# Residue replacements in an antibody Fv against an EthD domain-containing protein

The target is an EthD domain-containing protein from Hypocreomycetidae, possibly a single domain of it: MGTITTTALYPRTEGKKFDIDYYIGRHLPLAEKIWGPLGMKDWSVVAFKDDKAGNKPLYRYKVVSRWTSIDAIKKATTTAEGKAVLDDAVNYTDEVPIVLVGEENWSKSVDLARD

The starting Fv, with heavy (HC) and light (LC) chains each numbered sequentially: VH: EVQLVESGGGLIQPGGSLRLSCAASGLLLVFSLLSWVRQAPGKGLEWVSVILVIGLTDYADSVKGRFTISRDNSKNTLYLQMNSLRAEDTAVYYCARLEPGGLSWGQGTLVTVSS VL: DIQMTQSPSSLSASVGDRVTITCQASQDIGNNLNWYQQKPGKAPKLLIYDASSLQTGVPSRFSGSGSGTDFTFTISSLQPEDIATYYCQQEDEGVLTFGQGTRLEIK

In silico complex, binder last:
Amino acid sequence: MGTITTTALYPRTEGKKFDIDYYIGRHLPLAEKIWGPLGMKDWSVVAFKDDKAGNKPLYRYKVVSRWTSIDAIKKATTTAEGKAVLDDAVNYTDEVPIVLVGEENWSKSVDLARD
Amino acid sequence: EVQLVESGGGLIQPGGSLRLSCAASGLLLVFSLLSWVRQAPGKGLEWVSVILVIGLTDYADSVKGRFTISRDNSKNTLYLQMNSLRAEDTAVYYCARLEPGGLSWGQGTLVTVSS
Amino acid sequence: DIQMTQSPSSLSASVGDRVTITCQASQDIGNNLNWYQQKPGKAPKLLIYDASSLQTGVPSRFSGSGSGTDFTFTISSLQPEDIATYYCQQEDEGVLTFGQGTRLEIK
Repeated sequence: MGTITTTALYPRTEGKKFDIDYYIGRHLPLAEKIWGPLGMKDWSVVAFKDDKAGNKPLYRYKVVSRWTSIDAIKKATTTAEGKAVLDDAVNYTDEVPIVLVGEENWSKSVDLARD
Repeated sequence: EVQLVESGGGLIQPGGSLRLSCAASGLLLVFSLLSWVRQAPGKGLEWVSVILVIGLTDYADSVKGRFTISRDNSKNTLYLQMNSLRAEDTAVYYCARLEPGGLSWGQGTLVTVSS
Repeated sequence: DIQMTQSPSSLSASVGDRVTITCQASQDIGNNLNWYQQKPGKAPKLLIYDASSLQTGVPSRFSGSGSGTDFTFTISSLQPEDIATYYCQQEDEGVLTFGQGTRLEIK
């Protein structure tokens, strides 16, 4: 029984925006306040790098959250209180993310060589 | 202004298949809870299926295994694939968005299943 | 699964009468109960949400009350344009349940 995750993958679409400062400074604190008590354990944001030729990646950001259960995600996204986090999306983006729910069944931290 | 427009209804023989579409405007489906509700001629409203924001789905027992709800968030369109159709599936099919203050409804599309 | 039992299934009343329709849930649903009006050939129209809140633009003769398992919808003074079928509805984690409907006619 692995950790339940949500992944939102935000594309880079010409003419559309993603306000990362609002996302980090306003949206994620809101998500912690509302979804934290509903079962969101943590979050991380990946900003994708340009390639060596300086080309922009097809995706801007990946956002991963870990949750206590699938039922917690269902409640967080269907109740009036929990939907407030979804409603905030208009304030940071007009991109259409890919949204996936998964289970982390295989993981390991690889130790570095000891002194 | 939010609009939901259903299409794809028609006359089909028992055992046949049909795909309904619901085109949305004034909202992004990726952040919305979406449902199909049907009404047989002269009968009450019957919930058919829902797709949650996170992509999880659920179905009424009467259609489970025969109908598949899906969406294409980039086209802002909801779908209902109906297989192994029966006479009792004859109904007007409504697309609906779940909101805190109730449902937003399309105008419906008629499906008739008859020999 | 939550069951919604709506009564009566049909009703005939005169203009000016007070009309009452009831809805009973098989388990406690708090105030998560909506009322819709549907005229022939039209999509349902929301009248009352959260058991007792009047939707914007809906006449004040319509009201709702109740909580838990027992809910009541009232038209204080029936008007000719209120001929319709009325439905209660609840939602639980995206799953919708409707009452079987009450067809209202004018005598």

All structures and effects on binding described here come from computation, not from measurement.

## HC V30L/L33T

HC V30L/L33T, in CDR-H1, is predicted to bind much more weakly than the template, meaning the best design so far, here the starting Fv. In the template, HC V30 rests on target loop residues V96 and P97, while HC L33 meets helical T78 and K83. The variant has no reliably modelled pose, so either the longer leucine or the smaller, polar threonine could be responsible.

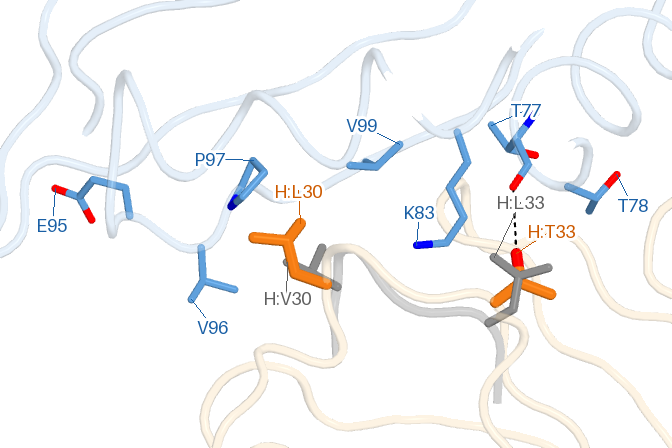
HC V30L/L33T near target T78, K83, V96 and P97, with old side chains gray, new ones orange and target residues blue. These views use one predicted model apiece and draw its polar contacts as dashes; the text follows the consensus of the predictions, so the two can differ.

## HC L56K/L98S

The pair HC L56K/L98S is predicted to be very harmful. HC L56, in CDR-H2, lies against target K74, and HC L98, in CDR-H3, only grazes target K83. No dependable complex emerges after the replacements. Placing one lysine beside another may cause repulsion, although the serine's effect cannot be separated.

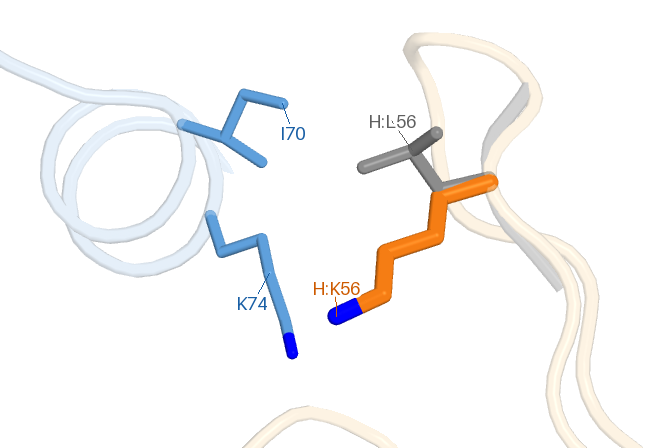
HC L56K, overlaid on the template's pose, with target I70 and K74.

## HC I54E/L56G

With HC I54E/L56G, the Fv is predicted to bind far more weakly. HC I54 normally covers a hydrophobic patch formed by target I73, in a helix, and V101, in a strand. Glutamate would bring a charge to that patch, and glycine removes the side chain that meets target K74. Both are plausible costs, but the variant's placement is too uncertain to tell.

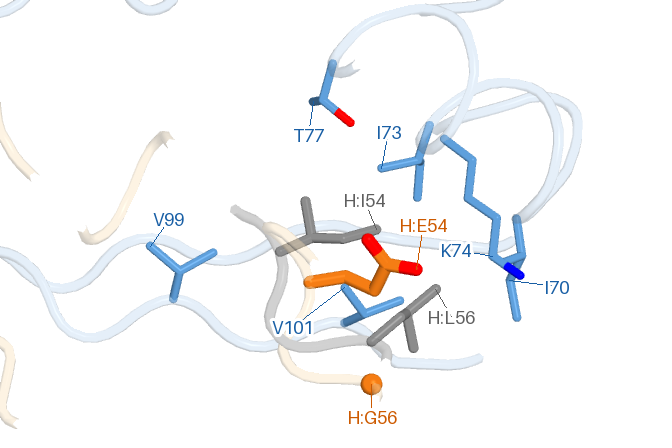
HC I54E/L56G beside target I70, I73, K74 and V101.

## LC E93D

On its own, LC E93D in CDR-L3 is predicted to be harmful. The template's glutamate forms a salt bridge with target K74, whereas the variant cannot be placed with confidence. Aspartate keeps the charge but is one methylene shorter, which suggests that reach matters here.

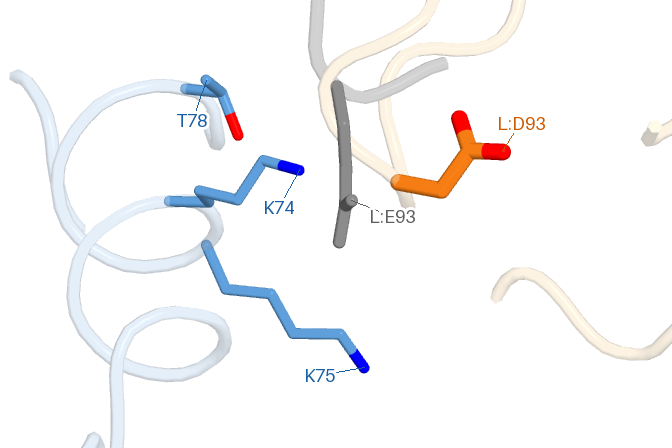
LC E93D with target K74, K75 and T78.

## HC L28M/P100R

HC L28M/P100R is predicted to bind more tightly and becomes the template. In CDR-H1, HC L28 only brushes target V96, while the flexible methionine settles against both D94 and V96. In CDR-H3, HC R100 keeps the proline's contact with target K83, extends to A80 and forms a salt bridge with D87. Either added reach or the new charge pair could explain the gain.

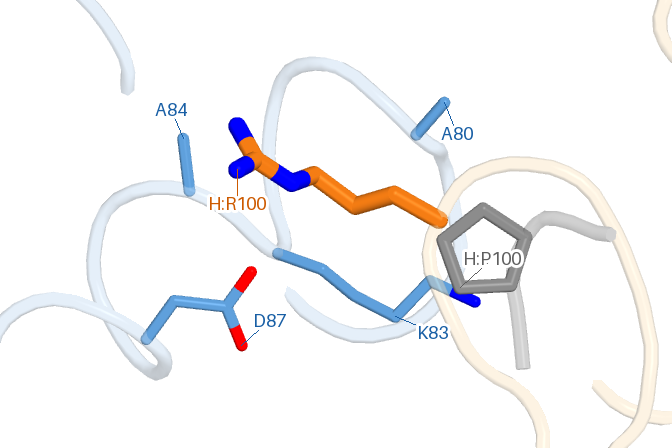
HC P100R among target A80, K83, A84 and D87.

## LC G94Q

The design carrying LC G94Q is predicted to bind more weakly. Glutamine makes fuller contact with target T78 than glycine does, and LC E93 no longer sits close to the like-charged target D71. However, HC R100 loses both target A80 and its salt bridge to D87. A local gain may therefore be outweighed by a shift elsewhere in the interface.

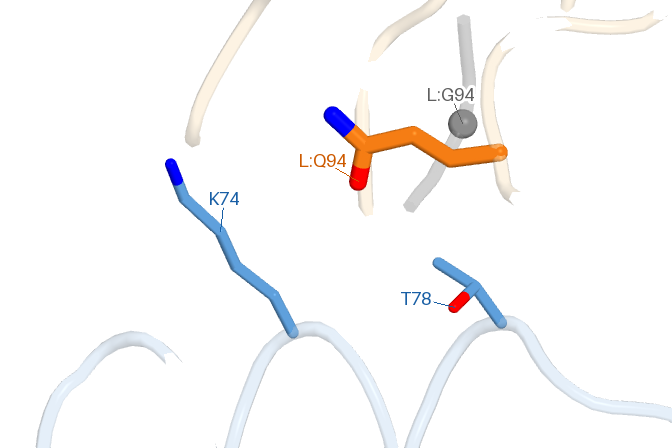
LC G94Q next to target K74 and T78.

## HC R100P/LC E93V

Combining HC R100P with LC E93V is predicted to be harmful. Proline gives up the arginine's contact with target A80 and salt bridge to D87, and only skims K83 and D87. HC E99 also loses a backbone hydrogen bond to target K83. The LC valine removes a negative charge near target D71 and still meets K74, but leaves K75. Either site could account for the decline.

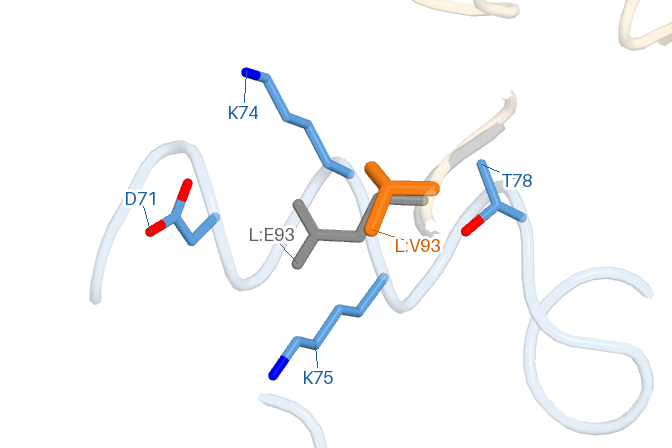
LC E93V with target D71, K74, K75 and T78.

## HC V30F

HC V30F is predicted to weaken binding. Phenylalanine retains the valine's contacts with target V96 and P97 and adds V99, while HC N73 newly touches target V96. These contacts do not explain the loss. Since leucine also appears here in a design with weaker predicted binding, the site may prefer a compact side chain.

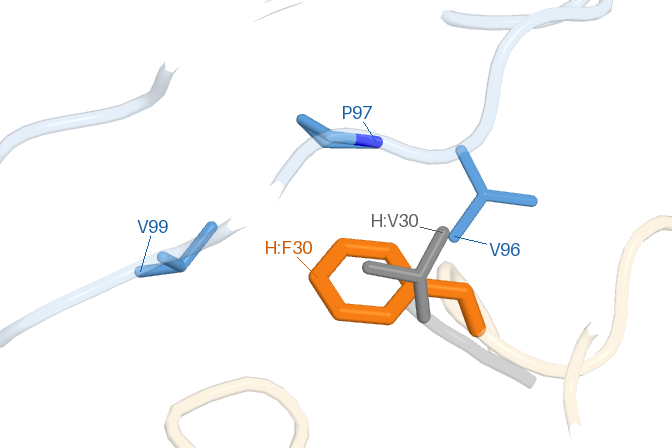
HC V30F against target V96, P97 and V99.

## HC L56F/G101H

Tighter binding is predicted for HC L56F/G101H, and both replacements enter the template. HC L56 by now makes only glancing contact with target I70 and K74, whereas phenylalanine lies against both. A broad ring suits an isoleucine and the nonpolar stem of a lysine. HC 101 has no consistent target contact as either residue, but an indirect role is possible, since the salt bridge to target D87 passes from HC R100 to HC R97.

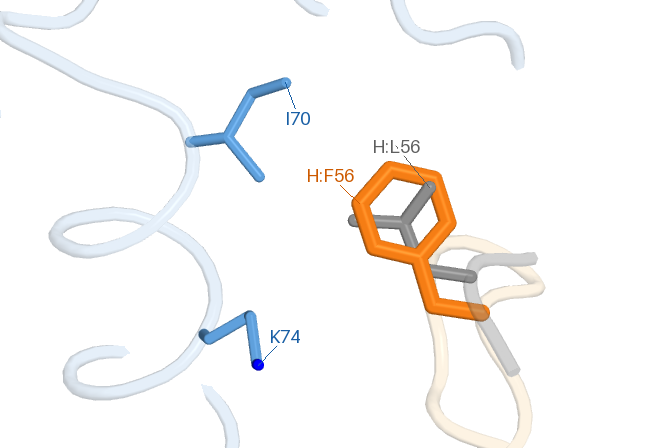
HC L56F alongside target I70 and K74.

## HC R100N/LC E93D

HC R100N/LC E93D is predicted to bind much more weakly. Asparagine trades the arginine's contact with target A80 for a hydrogen bond to D87, and HC R97 loses its salt bridge to that aspartate. LC D93 keeps the glutamate's contact with target K75 and, along with LC D92, forms a salt bridge to it, but also lies near the like-charged D71. The new pairings apparently fail to offset these costs.

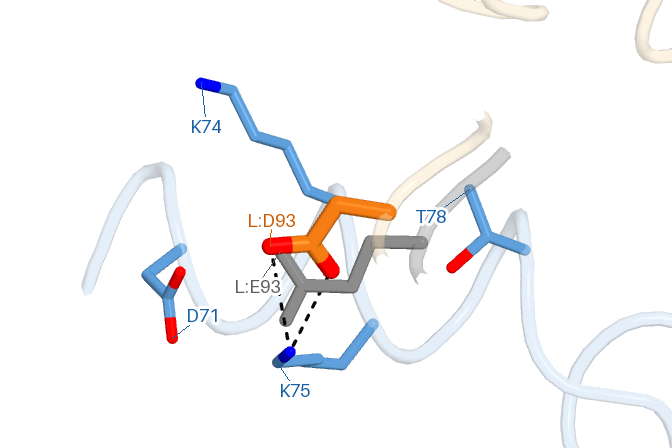
LC E93D among target D71, K74, K75 and T78.

## HC L33P/L52K

The replacements HC L33P/L52K are predicted to be strongly harmful. The two leucines sit against target T78 and K74, respectively, and the variant yields no trustworthy pose. Proline may distort the backbone at the end of CDR-H1, while lysine in CDR-H2 would face another positive charge.

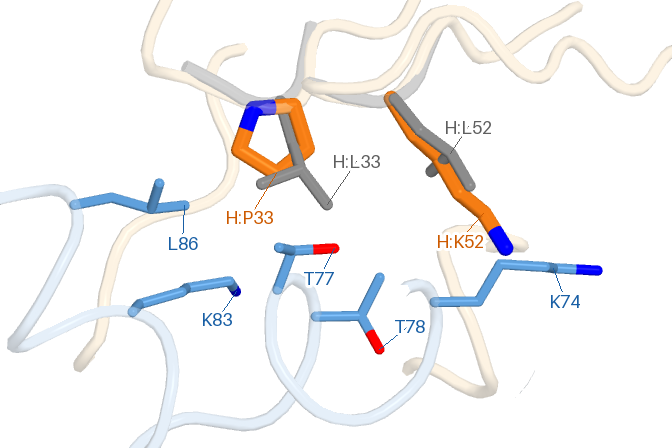
HC L33P/L52K, overlaid on the template's pose, near target K74, T77 and T78.

## HC L98D/R100L

For HC L98D/R100L, binding is predicted to be weaker. Aspartate turns the leucine's marginal contact with target K83 into a salt bridge, and HC L100 touches target A80 just as arginine does. The contacts thus offer no clear explanation. One possibility is that making CDR-H3 more negative is unfavorable near target D87.

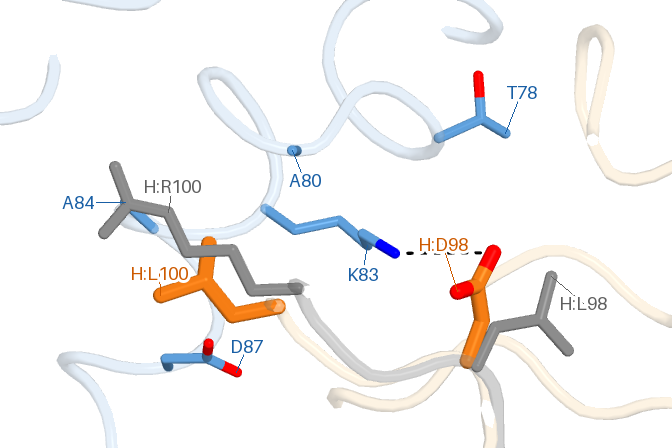
HC L98D/R100L with target A80, K83, A84 and D87.

## HC V53I

The single replacement HC V53I, in CDR-H2, is predicted to be helpful and is carried forward. Both side chains contact target L86, but isoleucine's extra carbon probably fills this hydrophobic site better while preserving β-branching. HC M28 also gains target E95 and HC L52 gains target T78, although HC E99 now lies near the like-charged target D87.

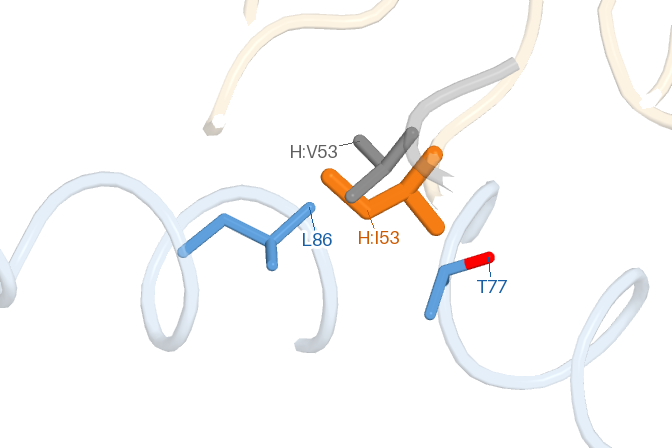
HC V53I beside target T77 and L86.

## HC L33P/I54R

HC L33P/I54R is predicted to bind far more weakly. In the template, HC L33 contacts target T78 and HC I54 covers target I73 and V101; the variant's pose is unresolved. Arginine, like glutamate earlier, would put a charge on a nonpolar patch, but the proline could be enough to explain the result.

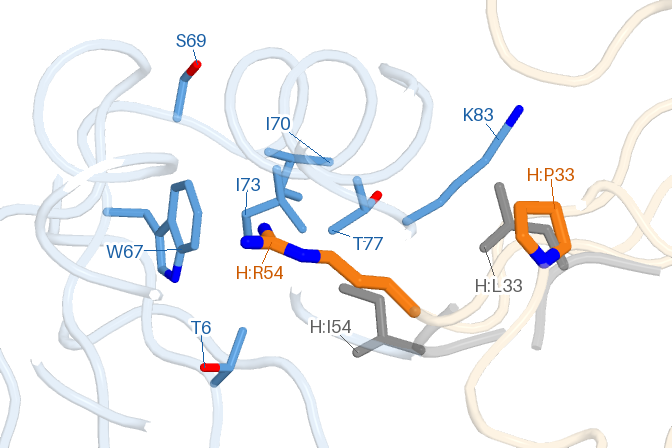
HC L33P/I54R, overlaid on the template's pose, near target I70, I73, T77 and K83.

## LC S53T/E93V

Together, LC S53T/E93V are predicted to be harmful. LC 53, in CDR-L2, makes no lasting target contact before or after. Valine at LC 93 removes the negative charge near target D71 but touches K74 in place of K75. HC L33 gains target K83, while the three changes in contact that accompany HC V53I are undone. Valine's recurrence in designs with weaker predicted binding points tentatively to LC 93.

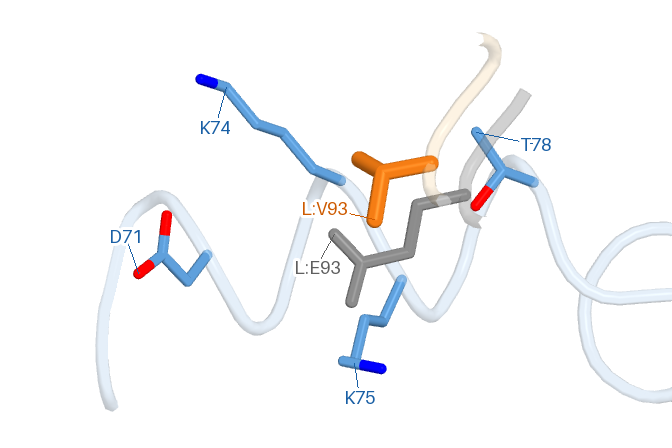
LC E93V near target D71, K74, K75 and T78.

## HC I53L/LC E91H

Much weaker binding is predicted for HC I53L/LC E91H. Leucine still meets target L86. In CDR-L3, histidine exchanges the glutamate's salt bridge with target K83 for a hydrogen bond to the T78 backbone and contact with A80. HC L98 and LC N32 gain contacts nearby, but HC M28 and HC L52 lose some, and HC R97 no longer pairs with target D87. The lost salt bridges are a likely cause, though the leucine may contribute.

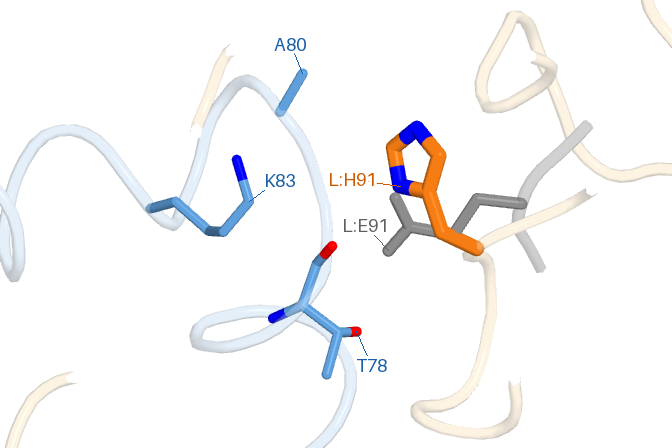
LC E91H with target T78, A80 and K83.

## HC F31V/L52K

HC F31V/L52K is predicted to be very harmful. The ring of HC F31, in CDR-H1, spans target A89 in a helix and T93 and P97 in a loop, while HC L52 lies against target K74 and T78. No reliable arrangement is found for the variant. Valine is probably too small to span that surface, and lysine would again face target K74.

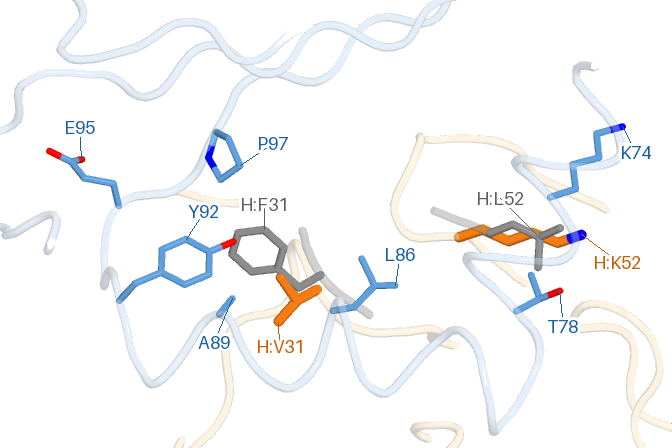
HC F31V/L52K near target K74, T78, A89 and P97.

## HC I54L/R100P

The pair HC I54L/R100P is predicted to be harmless, binding about as tightly as the template, which stays unchanged. Leucine preserves the contacts with target I73 and V101. Proline keeps the arginine's contacts with target K83 and A84 and adds A80, while HC F31 gains target Y10 and L86. Arginine may be dispensable once HC R97 pairs with target D87, although the two replacements could also offset each other.

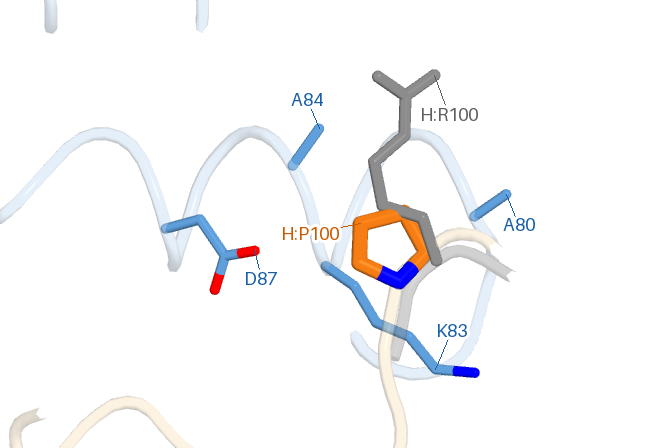
HC R100P beside target A80, K83, A84 and D87.

## The resulting Fv

The best design overall carries HC L28M/V53I/L56F/P100R/G101H and the original LC. It has a confidently modelled interface and is predicted to bind much more tightly than the starting Fv.

Its sequence is: VH: EVQLVESGGGLIQPGGSLRLSCAASGLMLVFSLLSWVRQAPGKGLEWVSVILIIGFTDYADSVKGRFTISRDNSKNTLYLQMNSLRAEDTAVYYCARLERHGLSWGQGTLVTVSS VL: DIQMTQSPSSLSASVGDRVTITCQASQDIGNNLNWYQQKPGKAPKLLIYDASSLQTGVPSRFSGSGSGTDFTFTISSLQPEDIATYYCQQEDEGVLTFGQGTRLEIK

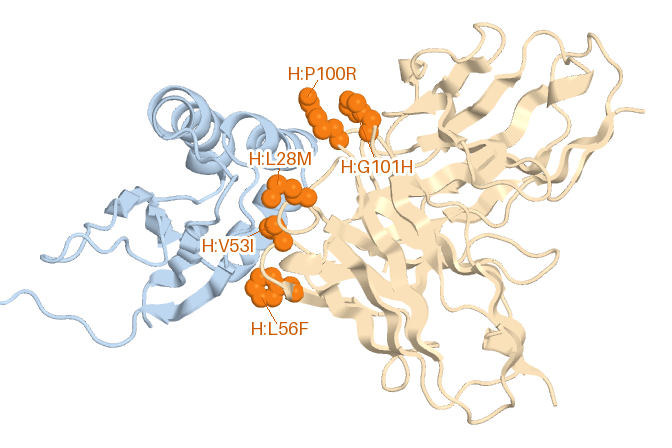
The whole final complex, with the target pale blue, the binder pale orange and side chains that differ from the start as orange spheres.

## What the target wants from a binder

The predictions favor hydrophobic side chains of well-matched size in CDR-H1 and CDR-H2. Against the target's T93–P97 loop, they favor flexible HC M28, compact HC V30 and aromatic HC F31. Along the helices, they favor leucines at HC 33 and 52 against target T78, isoleucine at HC 53 against target L86, and phenylalanine at HC 56 against target I70 and K74. Isoleucine or leucine at HC 54 suits target I73 and V101. Most of these preferences come from paired replacements, and only HC V53I shows a predicted gain in isolation.

Charge pairs complete the modelled interface: HC R97 with target D87, and LC E91 with target K83. Glutamate is favored over aspartate or valine at LC 93, near target K74 and K75, despite the nearby D71. HC 100 can accommodate arginine or, in a suitable context, proline.

The predictions argue against charges at HC 52, 54 or 56, proline at HC 33, and extra bulk at HC 30 or LC 94. They also discourage pursuing a new contact for its own sake, especially when it costs the salt bridge to target D87.